# Minibinder mutants against Porphyromonas GldH

The target is the gliding motility-associated lipoprotein GldH from Porphyromonas.

Target sequence: MLILLVSACIRPRVYSEYRTITPEGWGMSDELFYSFYVTDTTKTYTITASLRYSPEFELKTLPIGIVYEDPHRHFDVKTVMWSLEAPDKLMAQTGYNIFQTAYTIDEARKFPTSGLYTISLRHLSQDTLLVGVVEMGLIVDFSENKRGD

Starting binder sequence: SEIDAIGFAYAVRMFPRFSGEQQERVRRLLVEHPDDLNKAGLTPDEHFAAALFLEAYRDALAQ

Co-folded model of the target and the binder:
């Protein structure tokens, strides 16, 4: 009975995609693009980046540039310092040591215009070619109400 | 402020990769319309560089 109530409270995911980074590394000029449609302009959205990395990745903080592009080609630029804390180890069938951690870019983002939005990500580190990034994901969801503890 | 310094350093590395025409568009916007970068019809890269330059400038003035 209680399990069914918890399942009924799960909100649908608006968008979730990962981009694979080439083995050579993530270049400073390499933008990662994520496009999704917004229909409900009355809601707030949580925007989350999800980093999957190998042991070659050695940064403790990852500076990220984010560009939001609205349906009318208006841009909003945000920069964040992503502090990489205790990651979850992904248990892949390959036995590869891949780690995952997430960062909330925006907890309650409003999109005042309905239509197609594009978010781009680029790294702002000093590395021309940032090694050890395996995948970078972007997740868009409706802002979450906390469940009781 | 640390992220603003990192962003500025990135924009400085990025800007020479722009064409002369792109560089002039960015410079003109920063002088003429620093309050709304969307008024100039910049490309995403031009807008990004301009935004990072402005944040570093505003951060420097706040000190």
């Amino acid at each position: 009975m209680l399990i069914l109530l918890v399942s009924a409270c799960i909100r649908p995911r608006v968008y979730s995609e990962y981009r694979t980074i080439t083995p050579e590394g993530w270049g400073m000029s390499d933008e990662l693009f994520y496009s999704f449609y917004v229909t409900d302009t009355t809601k707030t959205y949580t925007i989350t980046a999800s980093l999957r990395y190998s042991p070659e990745f050695e940064l403790k903080t990852l500076p990220i540039g984010i560009v939001y592009e609205d349906p009318h080609r208006h841009f909003d630029v945000k920069t964040v310092m992503w502090s990489l804390e205790a990651p979850d180890k992904l248990m892949a069938q390959t036995g590869y040591n891949i780690f995952q951690t997430a960062y909330t870019i925006d907890e309650a983002r409003k999109f005042p215009t309905s239509g197609l939005y594009t978010i781009s990500l680029r790294h702002l580190s000093q590395d021309t070619l940032l090694v050890g990034v395996v995948e970078m994901g972007l997740i868009v969801d409706f802002s979450e109400n906390k469940r009781g503890d | 402020s640390e992220i603003d310094a990192i962003g500025f350093a990135y924009a400085v590395r990025m800007f020479p990769r722009f064409s002369g025409e792109q560089q002039e568009r960015v410079r003109r916007l920063l002088v003429e319309h620093p309050d709304d970068l969307n008024k100039a019809g910049l490309t995403p890269d031009e807008h990004f560089a301009a935004a990072l330059f402005l944040e570093a400038y505003r951060d420097a003035l706040a000190q």

All structures and binding outcomes described here are computed by a structure prediction model, not measured.

## Helix 3 and the surrounding contacts

Mutant 1 makes F48Q in the starting design, which serves as the template until a mutant outranks it. Binder Phe48, on helix 3, rests against target Gly65, Val67, Val77, Arg122 and Leu124. Predicted binding is far weaker. The model cannot place the mutant reliably, probably because a polar amide is a poor substitute for an aromatic ring on this largely hydrophobic patch.

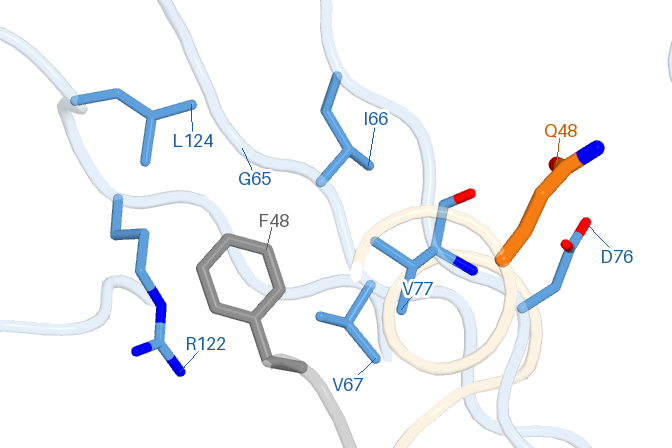
F48Q overlaid on the template's pose, with the old side chain gray, the new one orange and target residues, including Val67, Val77 and Leu124, blue. These views use one predicted model apiece and draw its polar contacts as dashes; the discussion ignores those that don't recur across predictions.

Mutant 2 combines R13A and N38L. Binder Arg13, on helix 1, touches target Met28, while the binder's loop residue Asn38 lies against target His74 and hydrogen-bonds to the Phe75 backbone. The pair is expected to reduce affinity sharply, and no dependable complex emerges. Leucine's side chain cannot form a hydrogen bond, which may matter, but the two effects are not separated.

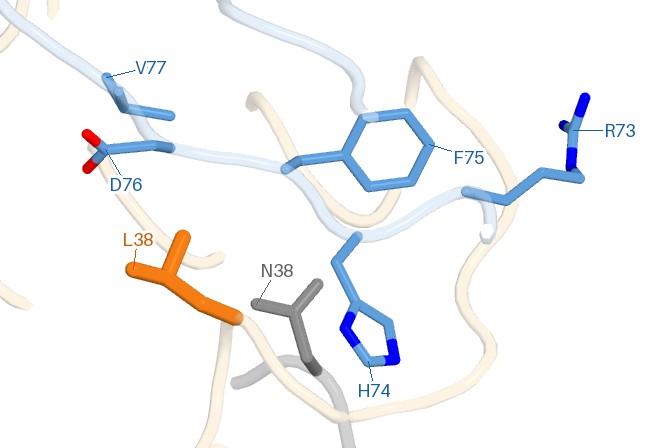
N38L overlaid on the template's pose, near target Arg73, His74 and Phe75.

Mutant 3 carries R13E and D45L. Binder Arg13 contacts target Met28, and Asp45 on helix 3 forms a salt bridge with target Arg122 while sitting near the like-charged Glu31. By the model, this mutant is much less likely to bind. Its placement is uncertain. Losing the salt bridge could outweigh any relief of repulsion, although the charge reversal at position 13 may also contribute.

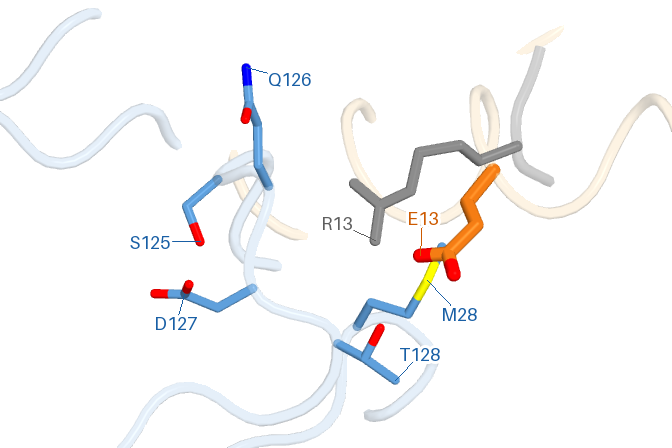
R13E overlaid on the template's pose, near target Met28, Ser125 and Gln126.

Mutant 4 is V31A, on binder helix 2, where Val31 makes no consistent contact with the target. The mutation is predicted to be strongly deleterious, leaving no well-defined binding mode. Interface contacts do not explain this. One possibility is that valine helps hold the binder's own helices in position.

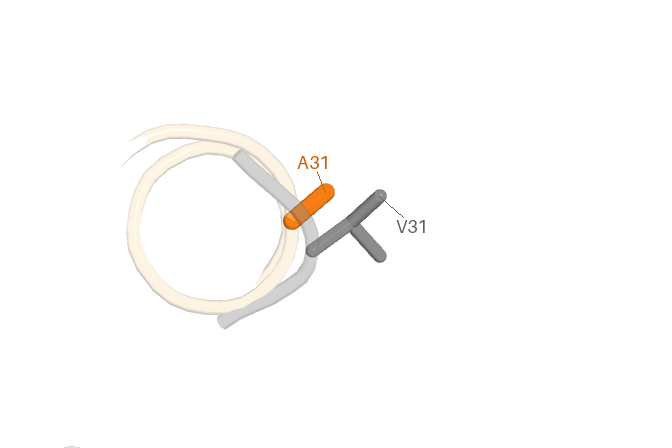
V31A, with no target residue close enough to be drawn.

Mutant 5 pairs R13I with P44A. In the template, Arg13 leans on target Met28, and Pro44 on helix 3 meets target Phe75. Predicted binding is much weaker, and the model settles on no clear arrangement. Alanine may offer the Phe75 ring too little surface, but the loss cannot be assigned to either mutation alone.

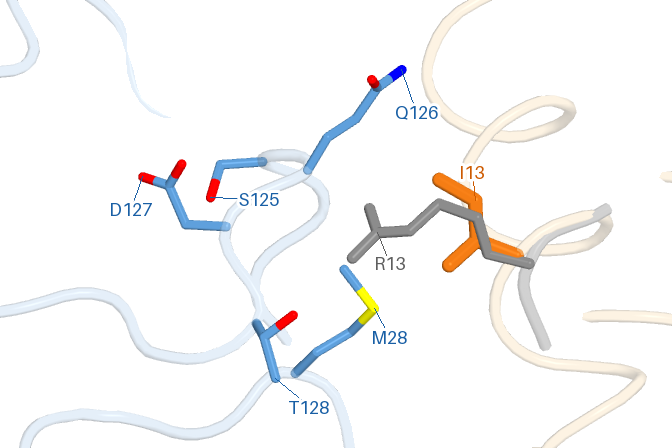
R13I beside target Met28, Ser125 and Gln126.

Mutant 6 introduces P44M and H47Q, replacing helix 3 residues that both touch target Phe75. Together they are expected to reduce affinity greatly. The complex is too uncertain to show new contacts. Exchanging rings for flexible chains might loosen the fit around Phe75, though the share of each mutation is unknown.

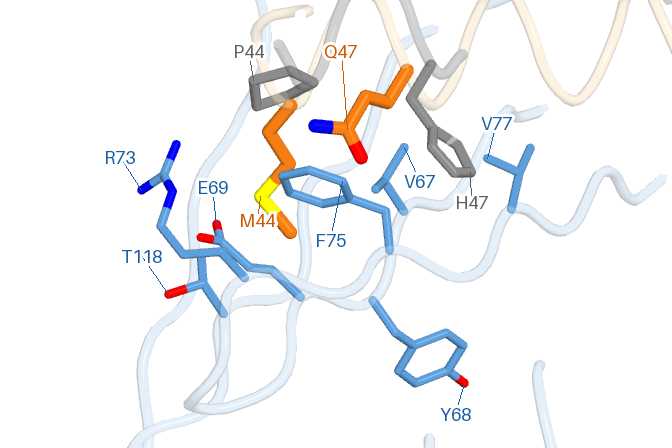
P44M and H47Q overlaid on the template's pose, near target Val67, Glu69 and Phe75.

## The polar contacts and helix 1

Mutant 7 combines Y10E and N38Q. Binder Tyr10, on helix 1, nestles against target Met28, Arg122 and Leu124, hydrogen-bonding to Arg122 and the Met28 backbone. Binder Asn38 touches target His74 and bonds to the Phe75 backbone. The mutant is far less likely to bind, by the model, and has no reliable pose. Glutamate lacks tyrosine's broad ring, and glutamine holds its amide farther out than asparagine does, so either could spoil the fit.

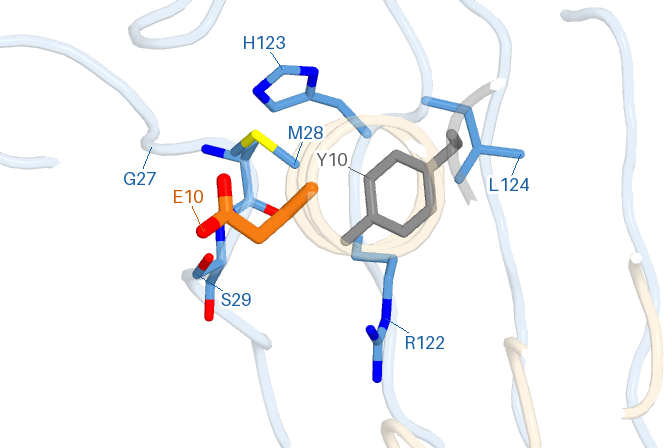
Y10E overlaid on the template's pose, near target Met28, Arg122 and Leu124.

Mutant 8 makes D45W alone, replacing the binder carboxylate that pairs with target Arg122 near Glu31. This is predicted to be highly deleterious, and the model finds no convincing complex. Both mutants that put a hydrophobic residue here fare badly, which suggests that the salt bridge matters despite the nearby negative charge. Tryptophan's bulk may add to the cost.

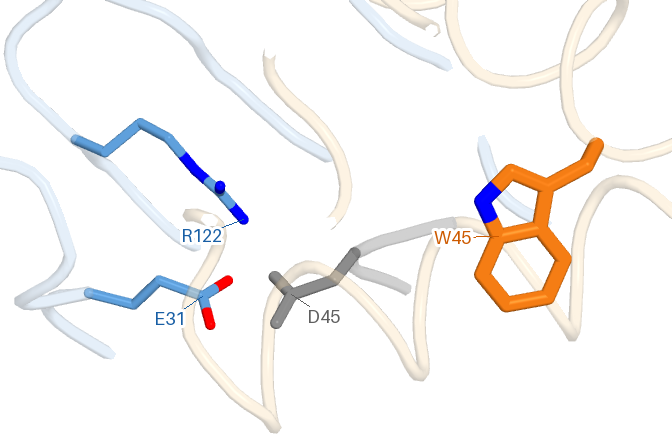
D45W overlaid on the template's pose, near target Glu31 and Arg122.

Mutant 9 is N38V, at the binder loop position that contacts target His74 and the Phe75 backbone. Predicted binding is far weaker, with no trustworthy placement. This mutant isolates position 38. The likely explanation is that asparagine fastens the loop to a target strand through a hydrogen bond that the branched, nonpolar valine does not preserve.

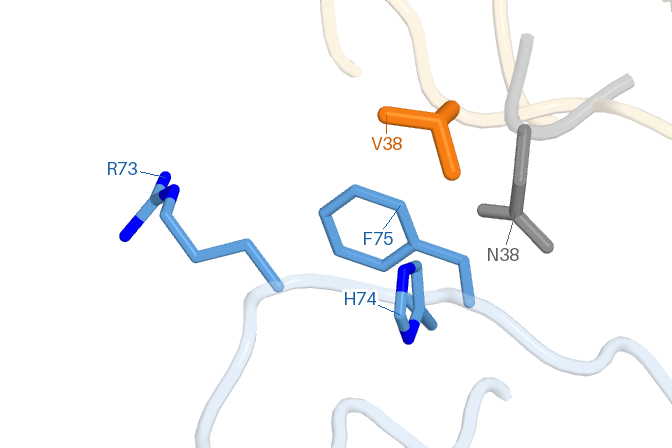
N38V beside target Arg73, His74 and Phe75.

Mutant 10 carries I3T and M14Q, both on helix 1. Binder Ile3 sits against target Pro63, Thr79, Val80 and Met81, whereas Met14 only grazes target Arg122. The pair is expected to reduce affinity substantially.

Binder Thr3 stays on target Thr79 and Val80 and adds a backbone hydrogen bond to Thr79, but loses Pro63 and Met81. Binder Gln14 reaches target Met28 and hydrogen-bonds to Ser29. Elsewhere, binder Tyr10 loses its bond to target Arg122, and binder Pro44 leaves target Phe75. The new polar contacts apparently fail to repay these losses, though neither mutation is tested alone.

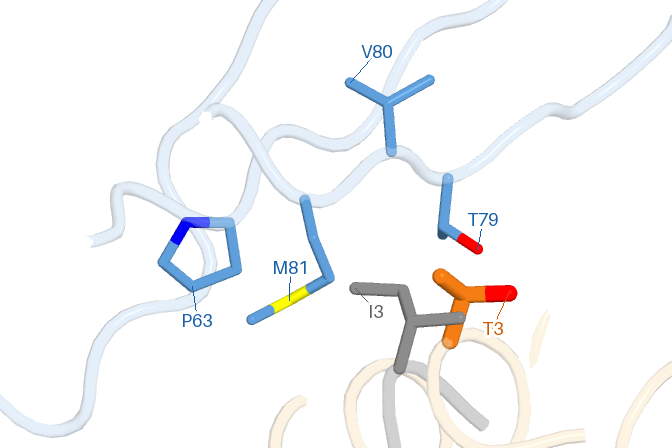
I3T beside target Pro63, Thr79, Val80 and Met81.

## The flanks of helix 3 and the rim of the site

Mutant 11 makes P44R, still in the starting design, where Pro44 on helix 3 touches target Phe75. Predicted binding is far stronger, and this mutant becomes the template. Binder Arg44 keeps the Phe75 contact, reaches target Phe33, forms salt bridges with Glu31 and Glu69, and hydrogen-bonds to Ser120. A long aliphatic stem with a positive tip seems to suit this aromatic and acidic patch. The gain could come from packing, charge pairing or release of proline's backbone constraint.

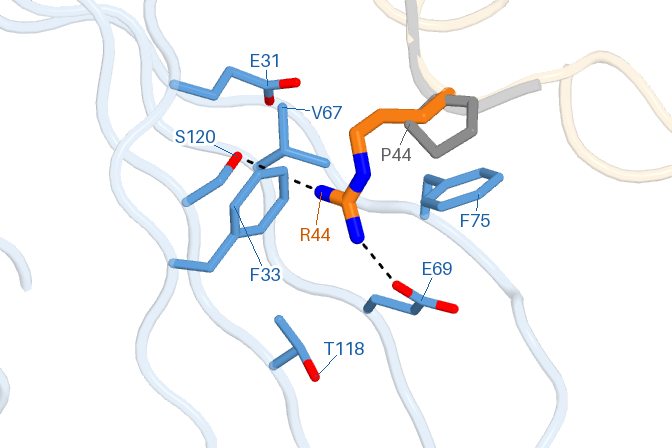
P44R among target Glu31, Phe33, Glu69, Phe75 and Ser120.

Mutant 12 applies R13A to the new template, in which Arg13 touches target Met28 and hydrogen-bonds to the Ser125 backbone. The mutation is predicted to be neutral and is not kept. Binder Ala13 has no persistent target contact, so the arginine's interactions with these loops appear dispensable, at least with Arg44 present.

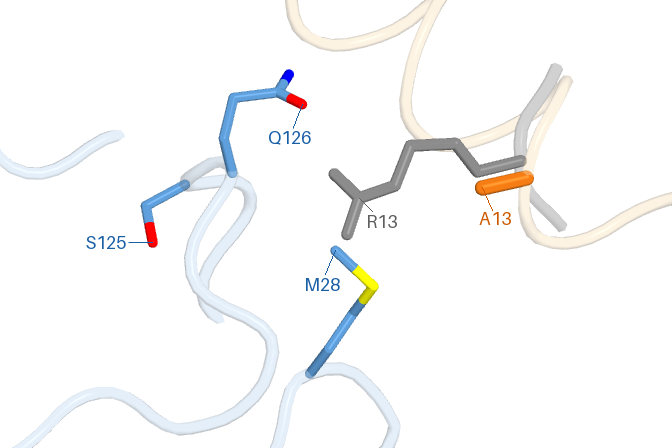
R13A beside target Met28, Ser125 and Gln126.

Mutant 13 combines R13K and L52F. Binder Arg13 contacts target Met28 and Ser125, and Leu52 on helix 3 just brushes target Thr79. By the model, the mutant is much less likely to bind, so the template stands. Binder Lys13 retains Met28 but loses the Ser125 bond, while Phe52 presses against target Val77 and Thr79. Since alanine is tolerated at position 13, crowding by the new ring is a plausible cause, but it is not isolated here.

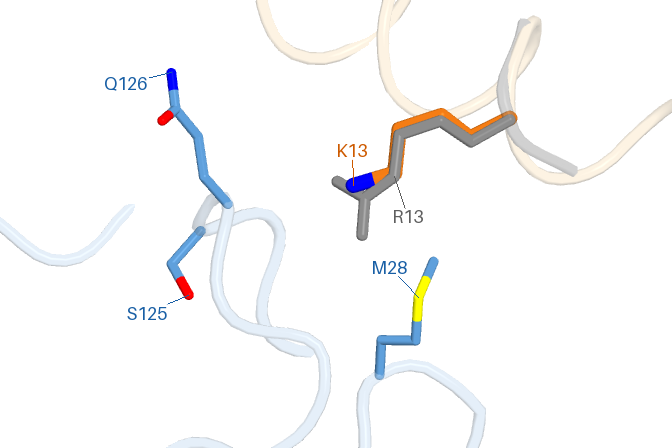
R13K beside target Met28, Ser125 and Gln126.

Mutant 14 is R44L. The template's Arg44 pairs with target Glu31 and Glu69, bonds to Ser120, and lies along Phe33 and Phe75. Predicted binding is about the same, and the template keeps arginine. Binder Leu44 fits against target Val67 and Phe75 with none of those polar interactions. The salt bridges therefore seem optional: hydrophobic packing may compensate for them, or both residues may benefit from replacing proline. The earlier alanine and methionine mutants cannot settle this, because each carries a second mutation.

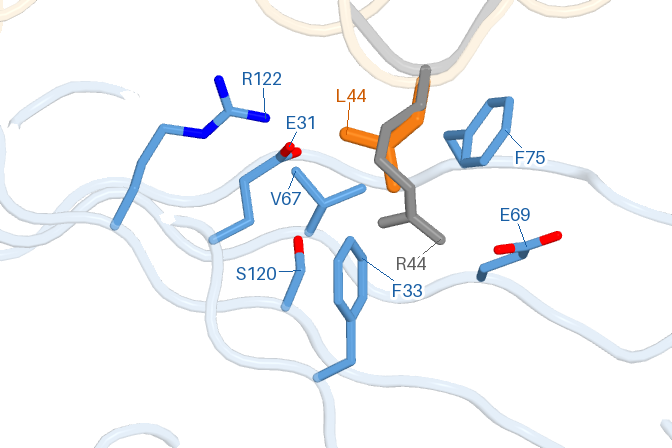
R44L among target Glu31, Val67, Glu69 and Phe75.

Mutant 15 carries E2D and R13N on helix 1. Binder Glu2 rests on target Met81, and Arg13 contacts target Met28 and Ser125. Affinity is expected to stay roughly level, and neither mutation is carried forward. The shorter Asp2 and Asn13 only skim Met81 and Met28, respectively, which suggests that these contacts contribute little.

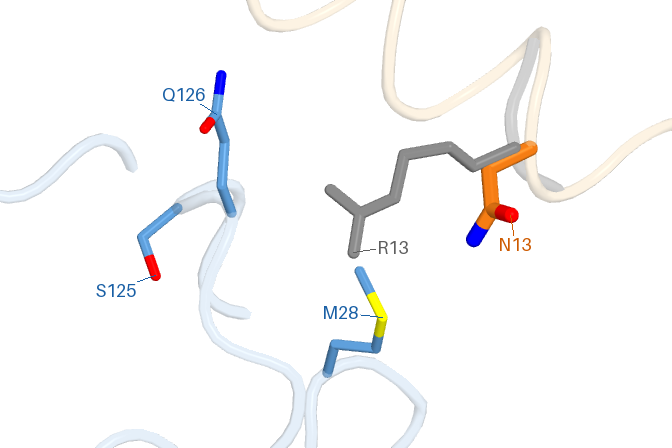
R13N beside target Met28, Ser125 and Gln126.

Mutant 16 pairs L29A with L52A. Binder Leu29, on helix 2, has no lasting target contact, and Leu52 lightly touches target Thr79. The pair is expected to enhance affinity, and both mutations enter the template.

Neither alanine makes steady contact with the target. However, binder Arg44 now also packs against target Ser120, and binder Phe48 gains target Thr79 while losing Val67. Less bulk may let helix 3 settle differently, which would fit the poor prediction for the mutant containing Phe52. A change in internal packing from L29A could also be responsible.

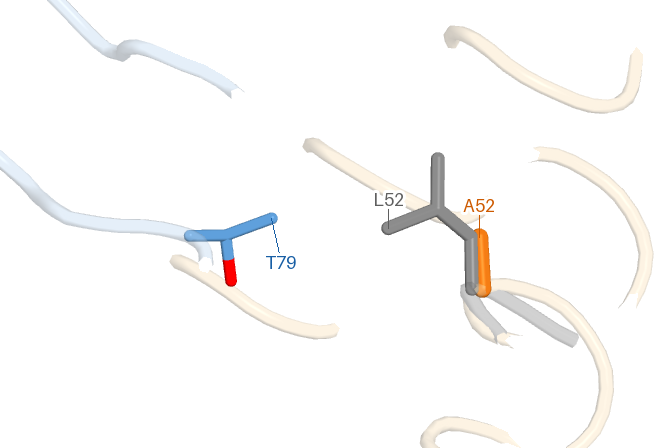
L52A beside target Thr79.

## What GldH wants from a binder

The best design of the series carries L29A, P44R and L52A. Its interface is modelled with confidence, and its predicted binding is far stronger than that of the starting design.

Final binder sequence: SEIDAIGFAYAVRMFPRFSGEQQERVRRALVEHPDDLNKAGLTRDEHFAAAAFLEAYRDALAQ

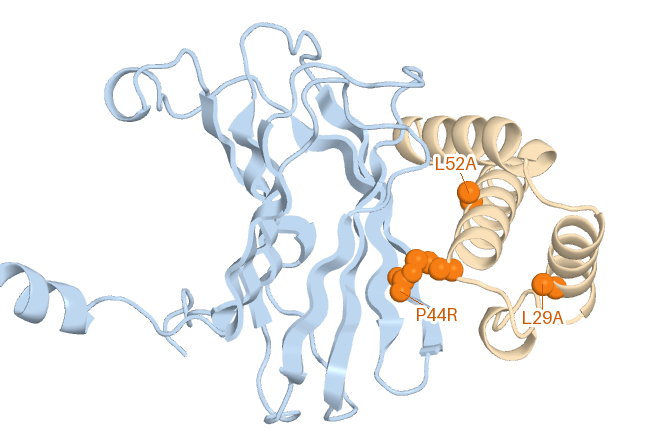
The whole final complex, with the target pale blue, the binder pale orange and the side chains from L29A, P44R and L52A as orange spheres.

The predictions favor hydrophobic coverage of the target's strands. Binder Phe48 supplies an aromatic ring against target Gly65, Val77, Thr79, Arg122 and Leu124. Alongside it, binder Ile3 and Ile6 cover target Pro63 and Met81, binder Tyr10 lies against target Met28, and binder His47 and Ala51 meet target Phe75 and Val77, respectively. Of these binder positions, only 48 is tested by a single mutation.

Around this core, the model prefers asparagine at binder position 38, bonded to the target's Phe75 backbone, and aspartate at 45, opposite target Arg122. Binder position 44 does best with a sizeable side chain against target Phe75: either arginine, which in the final design also pairs with target Glu69, or leucine. With Arg44 present, binder positions 2 and 13 tolerate shorter residues, and alanines at 29 and 52 are favored as a pair.

The predictions argue against polar replacements in the hydrophobic core, hydrophobic replacements for binder Asn38 or Asp45, and possibly extra bulk at position 52. They also disfavor trimming binder Val31 to alanine, even though it makes no steady contact with the target.